Q: The target is a transcription regulator PadR N-terminal domain-containing protein from Robinsoniella, possibly one domain of it: MNDVLENKLKRVILDIKVLHILMERPYYEDELLQEVKNDSRIFASLKEGMFYARLCGLHDQEYIFCQLEFNKSKSRLLKMYSITETGKLQLNKCKKMWEFVTEEMSVILDREA

The starting design is a 63-residue minibinder: MSEEEEELKEDKKEGLEELKKMGTPVAKRHYEIVKKLPPSYAMFALAWFALNYGYLEEKEEKQ

Predicted structure:
């Protein structure tokens, strides 16, 4: 599989992951990156450039918003991201599509875990 | 909107070409499923396939 297509597919998965994480609560930028890496092996070595590019894309589509929040532990203002109502609707749509695809594809994926 | 739809259509086409190039029985079965899906679903199916068959593994490849 060529690298261009591979990166596009990783972006599809990453967008869903970010929205899913933010559905629980707002996250500081660094927390969010760490949570993405902890939750999935394919993102354990995630290039930070791709992560920030997808945050910008999600923000431009108004699925998330960013604000500066004072972080007591670091005694400075840090970027905090939150999901928007439009982002919640988009996440629900994505989850429906992913569930449908998962069901269709799992039949042909040998279930040998 | 129209830009995103056109990009998704091209991405689906590229993904179908990659599946055809692989030529394995699994890739051919995925091809038939992906081909029938709208572009957005097709991208999810391609991502699912790539994820579960290890095509999205991170490697040190900036060489």
């Amino acid at each position: 599989m060529n690298d261009v297509l591979e990166n596009k597919l990783k972006r599809v998965i990453l967008d869903i992951k970010v929205l899913h994480i933010l559905m629980e609560r707002p996250y500081y930028e660094d927390e969010l990156l760490q949570e993405v890496k902890n939750d999935s092996r394919i993102f354990a070595s995630l290039k930070e450039g791709m992560f920030y590019a997808r945050l910008c894309g999600l923000h431009d589509q108004e699925y998330i918003f960013c604000q500066l929040e004072f972080n007591k532990s670091k005694s400075r203002l840090l970027k905090m991201y939150s999901i928007t109502e439009t982002g919640k609707l988009q996440l629900n749509k994505c989850k429906k599509m992913w569930e449908f695809v998962t069901e269709e594809m799992s039949v042909i994926l040998d279930r040998e875990a | 909107m129209s830009e995103e739809e056109e990009e998704l259509k091209e991405d689906k086409k590229e993904g179908l070409e990659e599946l055809k190039k692989m030529g394995t029985p699994v890739a051919k079965r995925h091809y038939e499923i992906v081909k029938k899906l709208p572009p957005s679903y097709a991208m999810f199916a391609l991502a699912w396939f790539a994820l579960n068959y290890g095509y999205l593994e991170e490697k040190e490849e900036k060489q």

Where do the two meet?

A: The site is mostly helical. Binder helix 3 lies against a hydrophobic surface that includes target L9, I13, M97, W98 and V101. Helix 2 covers target M105 and I108, while helix 1 meets the target's N-terminal end, including K8. All structures and binding effects here are computed predictions, not experimental measurements.

Q: The first candidate combines E7D in helix 1 with A45L in helix 3. How does it fare?

A: It is predicted to destabilize the complex, so the starting design remains the parent, the best design so far. Binder E7 has no steady contact, while A45 rests on target V101. Leucine may crowd that spot, but the candidate cannot be placed reliably and neither mutation is isolated.

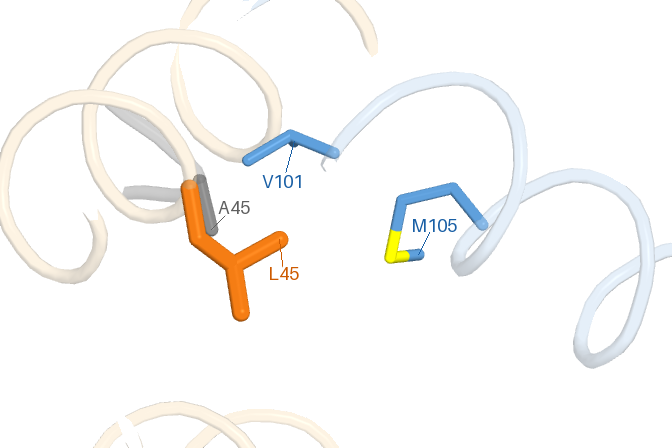
A45L near target V101 and M105, with the old side chain gray, the new one orange and target residues blue. Dashes in these pictures mark polar contacts in a single prediction; the text goes by what most predictions agree on, which may be fewer bonds.

Q: What about A50L, in helix 3?

A: Predicted stability is about the same, and the parent stays. The longer side chain trades target M1 for E6. Elsewhere, binder E7 gains a salt bridge to target K8 while binder M22 and L56 lose contacts, so gains and losses may cancel.

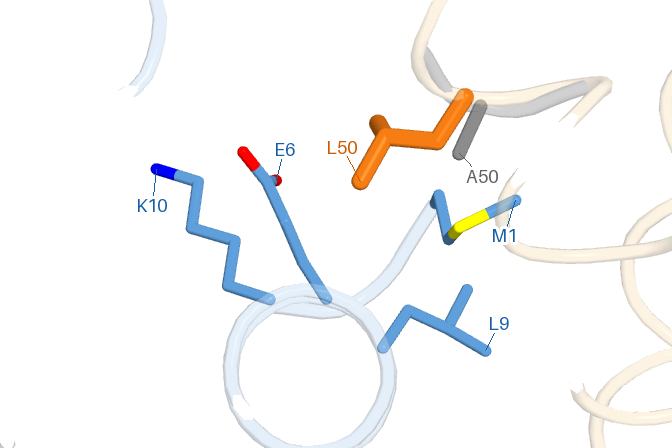
A50L with target M1, E6, L9 and K10.

Q: And R29K in helix 2 with F44L in helix 3?

A: Together they leave modelled stability essentially unchanged, and neither is kept. Lysine still touches target I108 and adds a salt bridge to target E112. Leucine, smaller than phenylalanine, keeps target I16, C94, M97 and W98 but gives up V12 and V101.

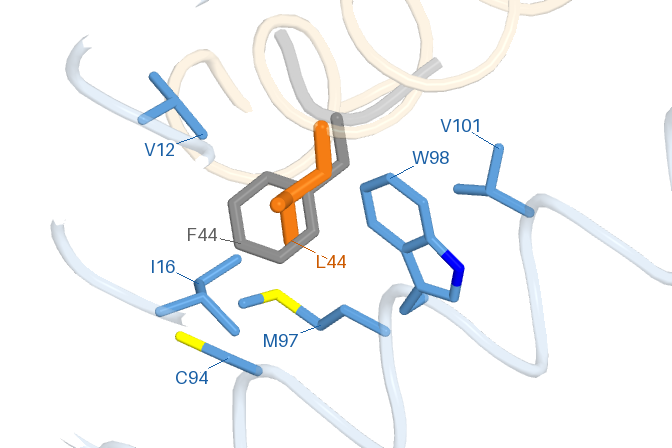
F44L among target V12, I16, C94, M97, W98 and V101.

Q: Suppose F44L comes with H30F, in helix 2, instead?

A: That pair is predicted to stabilize the complex, and the candidate becomes the parent. Where histidine touches only target M105, phenylalanine also reaches V101, a nonpolar ring meeting nonpolar side chains. The binder shifts, and its L44 sits against target C94 and M97 with a backbone hydrogen bond to W98. H30F may be the useful ingredient, but it is not tested alone.

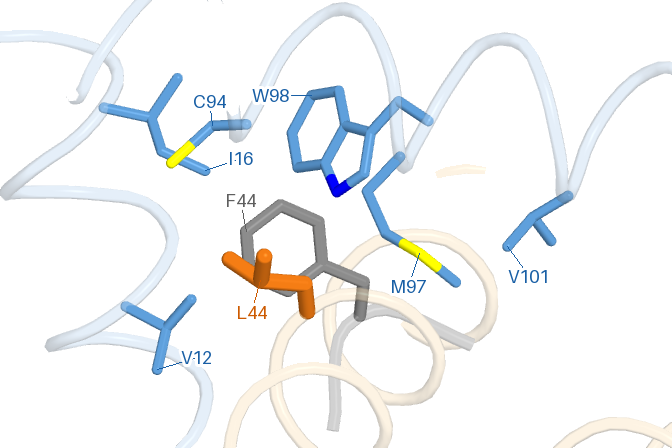
F44L beside target C94, M97, W98 and their neighbours.

Q: What does G54P in helix 3 do to this parent?

A: It destabilizes the modelled complex and is dropped. Neither residue has a steady target contact, but nearby binder L56 loses target E6, K10 and I42. Proline restricts the backbone and lacks an amide hydrogen, so it plausibly distorts this part of the helix.

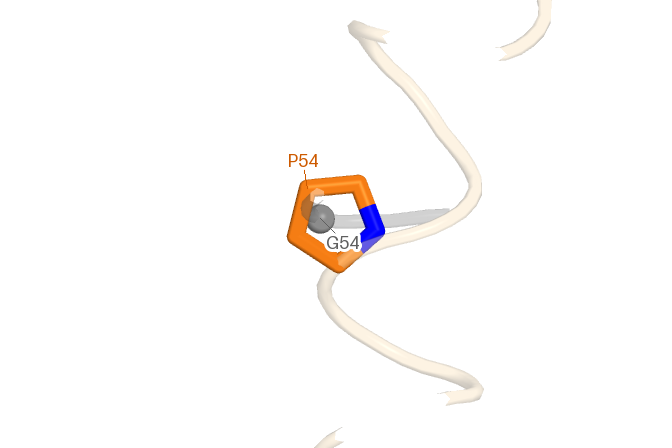
G54P, with the old binder laid onto the new pose and no target residue close enough to draw.

Q: How do A45V and A50V, both in helix 3, turn out?

A: Strong destabilization is predicted. In the parent, these alanines only graze target V101 and L9, respectively, and with valines no dependable arrangement emerges. Valine branches close to the backbone and suits helices less well than alanine, which may contribute.

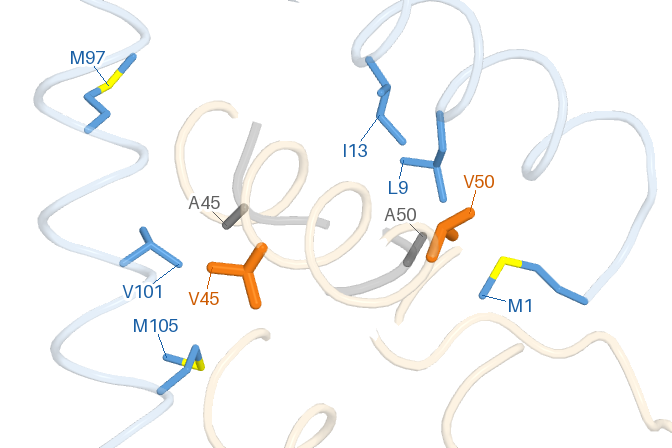
A50V and A45V with target L9, I13, M97 and V101.

Q: What happens with F30H plus G54P?

A: The complex is expected to be far less stable. Histidine replaces the ring that covers target V101 and M105, and proline is already unfavorable alone in the predictions. The binder's placement is too uncertain to describe new contacts.

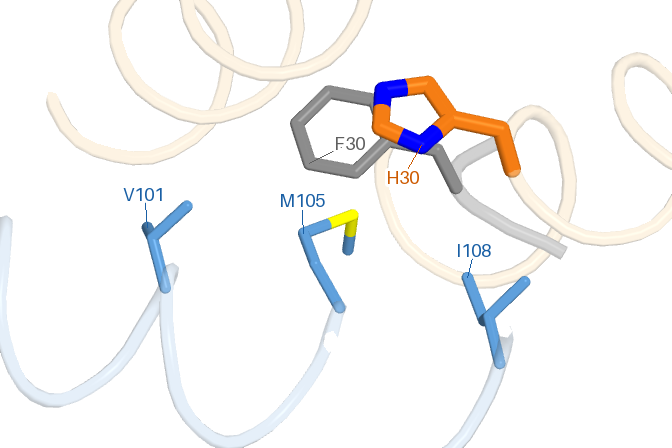
F30H near target V101, M105 and I108.

Q: Does E18F, in helix 1, change anything?

A: Predicted stability hardly moves, so the parent stands. Glutamate lies against target M1 and L5, and phenylalanine against M1 only. The extra hydrophobic surface apparently finds little to bury here.

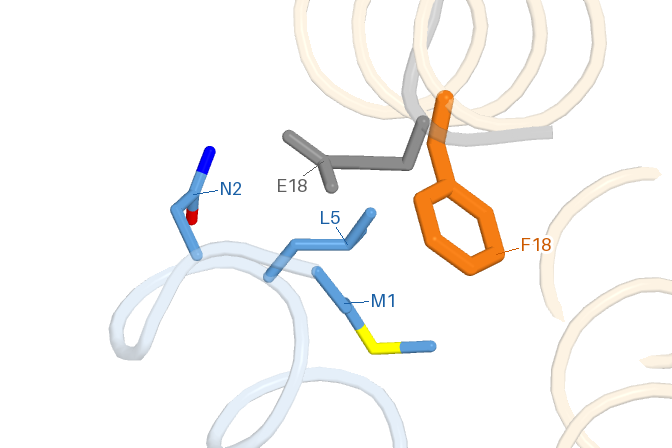
E18F with target M1, N2 and L5.

Q: And E18V together with A45F?

A: They are predicted to destabilize the complex severely. The parent's E18 touches target M1 and L5 and its A45 brushes target V101, but the candidate has no trustworthy placement. A ring may not fit where alanine does, though E18V could share the blame.

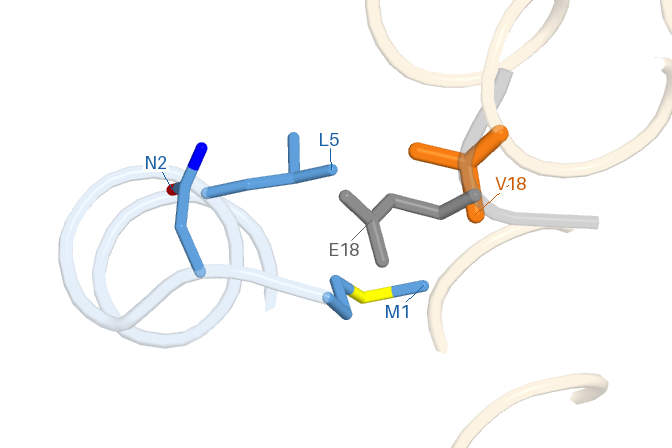
E18V beside target M1, N2 and L5.

Q: What comes of W48L, in helix 3?

A: This mutation is predicted to destabilize the complex, so tryptophan stays. Its broad ring spans target W98, V101, T102 and M105, and it hydrogen-bonds to T102. Leucine reaches only target W98, and its side chain cannot form a hydrogen bond, which probably explains the loss.

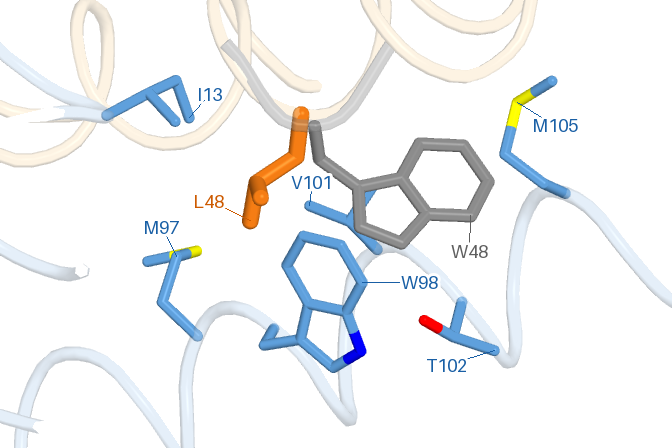
W48L with target W98, V101, T102 and M105.

Q: Further along helix 3, what about L56Q with E57Y?

A: The model predicts a large destabilization. Binder L56 lies against target E6, K10 and I42, whereas polar glutamine only skims I42. Tyrosine also loses the contact binder E57 makes with target I42, so this end of the helix seems to loosen.

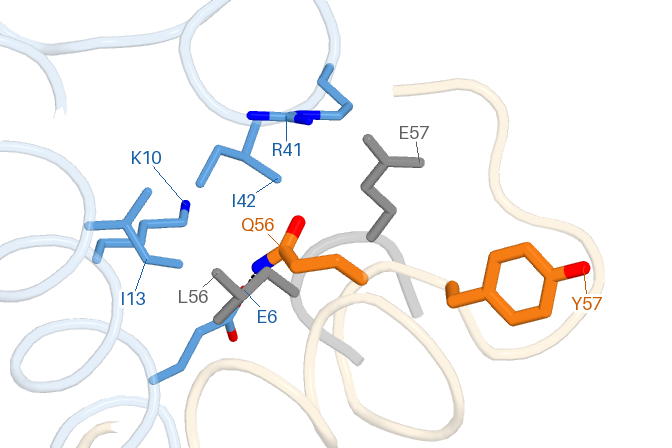
L56Q and E57Y near target E6, K10, I13, R41 and I42.

Q: How does A50L behave in the parent carrying H30F and F44L?

A: Here it is predicted to stabilize the complex, and it is carried forward. Alanine scarcely reaches target L9, while leucine settles against E6, L9 and I13, apparently filling a largely hydrophobic gap. The same mutation is neutral in the starting design, so the shifted binder may aim it more usefully.

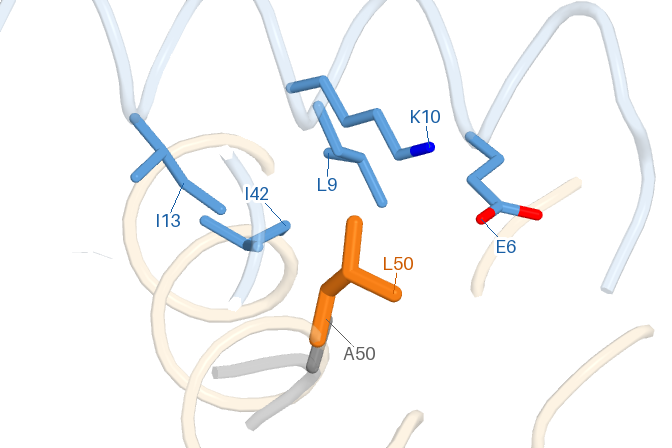
A50L among target E6, L9, K10, I13 and I42.

Q: What follows from F30K with L51F, in helices 2 and 3?

A: A much less stable complex is predicted. Lysine puts a charge by target V101 and M105 and keeps only a faint contact with M105. Binder position 51 swaps target W98 for I42, and the whole binder shifts. Either loss of hydrophobic packing could be responsible.

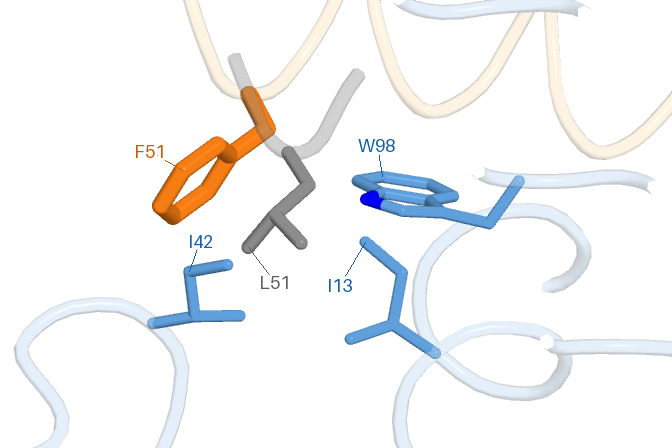
L51F with target I13, I42 and W98.

Q: And F30M with A45V?

A: This candidate greatly destabilizes the modelled complex. Methionine keeps target M105 but not V101, while valine presses on target V101, which alanine only brushes. The binder moves, and its M43 and L44 lose target L9 and M97, respectively. Added bulk at position 45 may push helix 3 out of place.

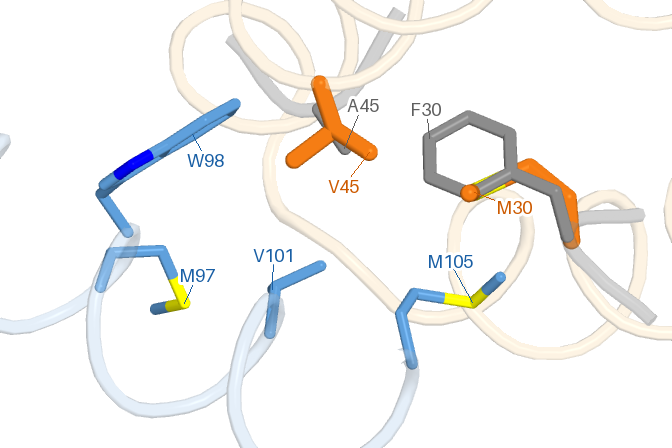
F30M and A45V near target M97, W98, V101 and M105.

Q: What about R29W with L37D, in the loop after helix 2?

A: The pair is expected to destabilize the complex sharply. In the parent, R29 touches target I108 and L37 touches target M97, but the candidate cannot be positioned with confidence. A bulky ring and a charge beside a nonpolar patch are both possible causes.

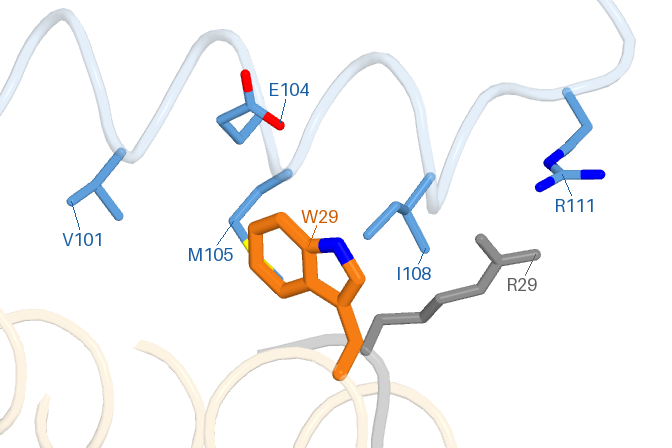
R29W with target E104, M105, I108 and R111.

Q: How does E18L with L37M compare with the parent?

A: Its complex is predicted to be far less stable. Position 18 gives up target M1 and N2 for a glancing contact with L5, and position 37 moves from target M97 to F100. These modest changes do not explain so large an effect.

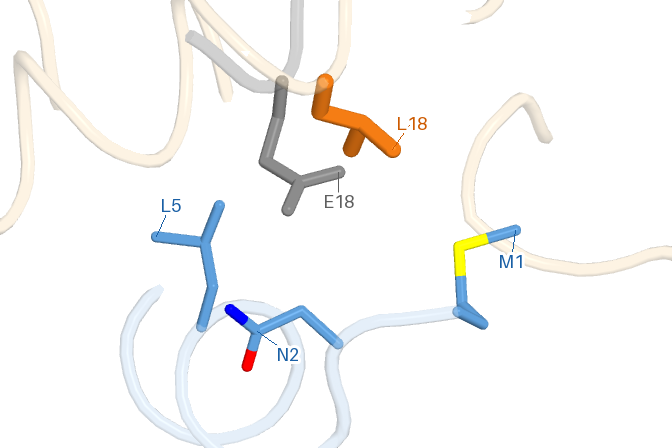
E18L near target M1, N2 and L5.

Q: And R29M with Y53F, in helices 2 and 3?

A: Heavy destabilization is predicted, and the parent stays. Methionine adds target L109 to I108, but phenylalanine loses the tyrosine's contact with target M105. Binder L44 loses its backbone hydrogen bond to target W98, and binder E58 nears the like-charged target E6. Those costs may outweigh the added packing.

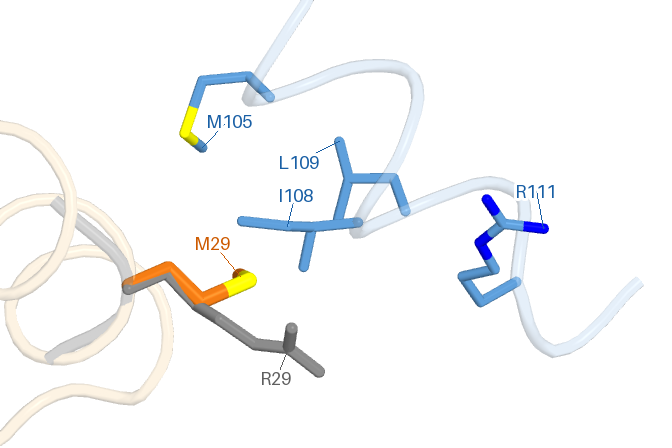
R29M with target M105, I108, L109 and R111.

Q: What do the neighbouring mutations R29A and F30L do?

A: They are predicted to stabilize the complex, and both are kept. Alanine touches target M105, I108 and L109, where arginine touches only I108. Leucine keeps target M105 and releases V101. Binder V26 and I33 gain target M105 and I108, respectively, suggesting that smaller side chains let helix 2 sit closer, though neither mutation can be credited alone.

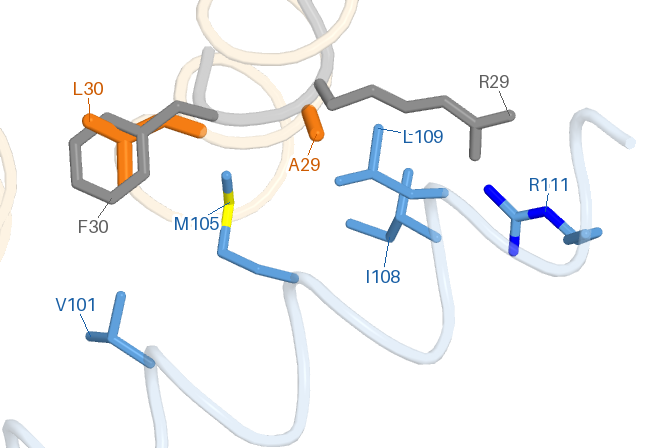
R29A and F30L beside target V101, M105, I108 and L109.

Q: What is the effect of L44H with F49H, in helix 3?

A: The computed complex is strongly destabilized, so both are dropped. Binder H44 keeps leucine's contacts and adds target V12, while position 49 loses a faint touch on target M1. Binder E14 and L37 lose target N2 and M97, respectively. Contacts alone explain little, but burying a polar histidine may be costly.

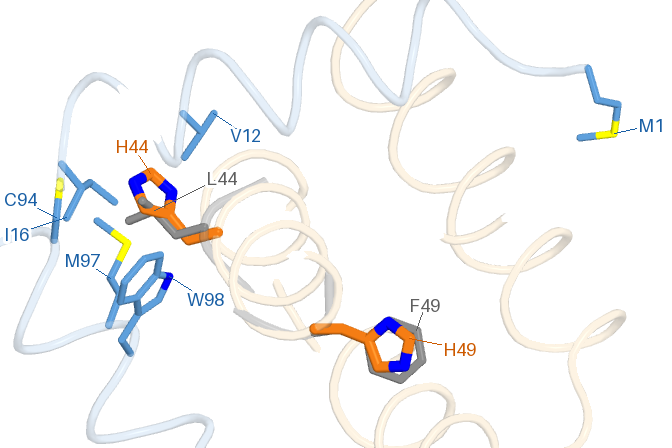
L44H and F49H with target M1, V12, C94, M97 and W98.

Q: Which design is best overall?

A: The one carrying R29A, H30L, F44L and A50L relative to the start: MSEEEEELKEDKKEGLEELKKMGTPVAKALYEIVKKLPPSYAMLALAWFLLNYGYLEEKEEKQ

Its complex is predicted to be far more stable than the starting one, and its interface is modelled with confidence.

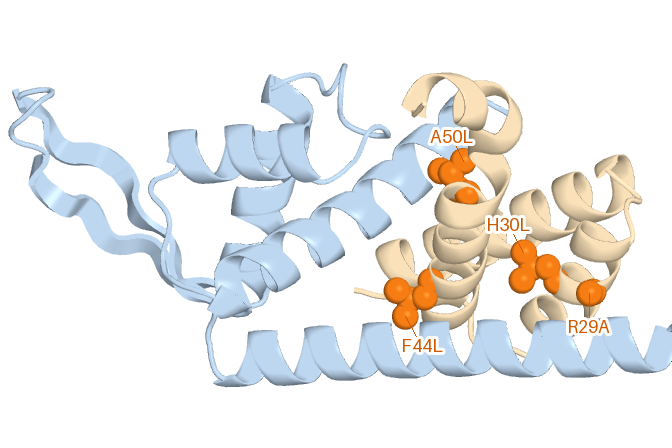
The final complex, with the target pale blue, the binder pale orange and side chains that differ from the start as orange spheres.

Q: So what does this target want from a binder?

A: The predictions favor a hydrophobic face on helix 3. That means tryptophan at 48, spanning target W98 to M105 and hydrogen-bonding to T102, leucine at 50 against target L9 and I13, and leucine or phenylalanine at 44 by target C94 and M97. On helix 2 they favor small A29 paired with nonpolar L30 over target M105, I108 and L109. At the edges, the best design keeps binder L37 on target M97 and the acidic binder E7 and D11 beside target K8.

They disfavor proline at binder position 54 and shrinking W48 to leucine. Every candidate that enlarges A45, or introduces a polar or charged residue at 30, 37, 44 or 56, also fares worse, although those mutations all come in pairs. The safer choice by these predictions is to keep position 45 small and the buried face nonpolar.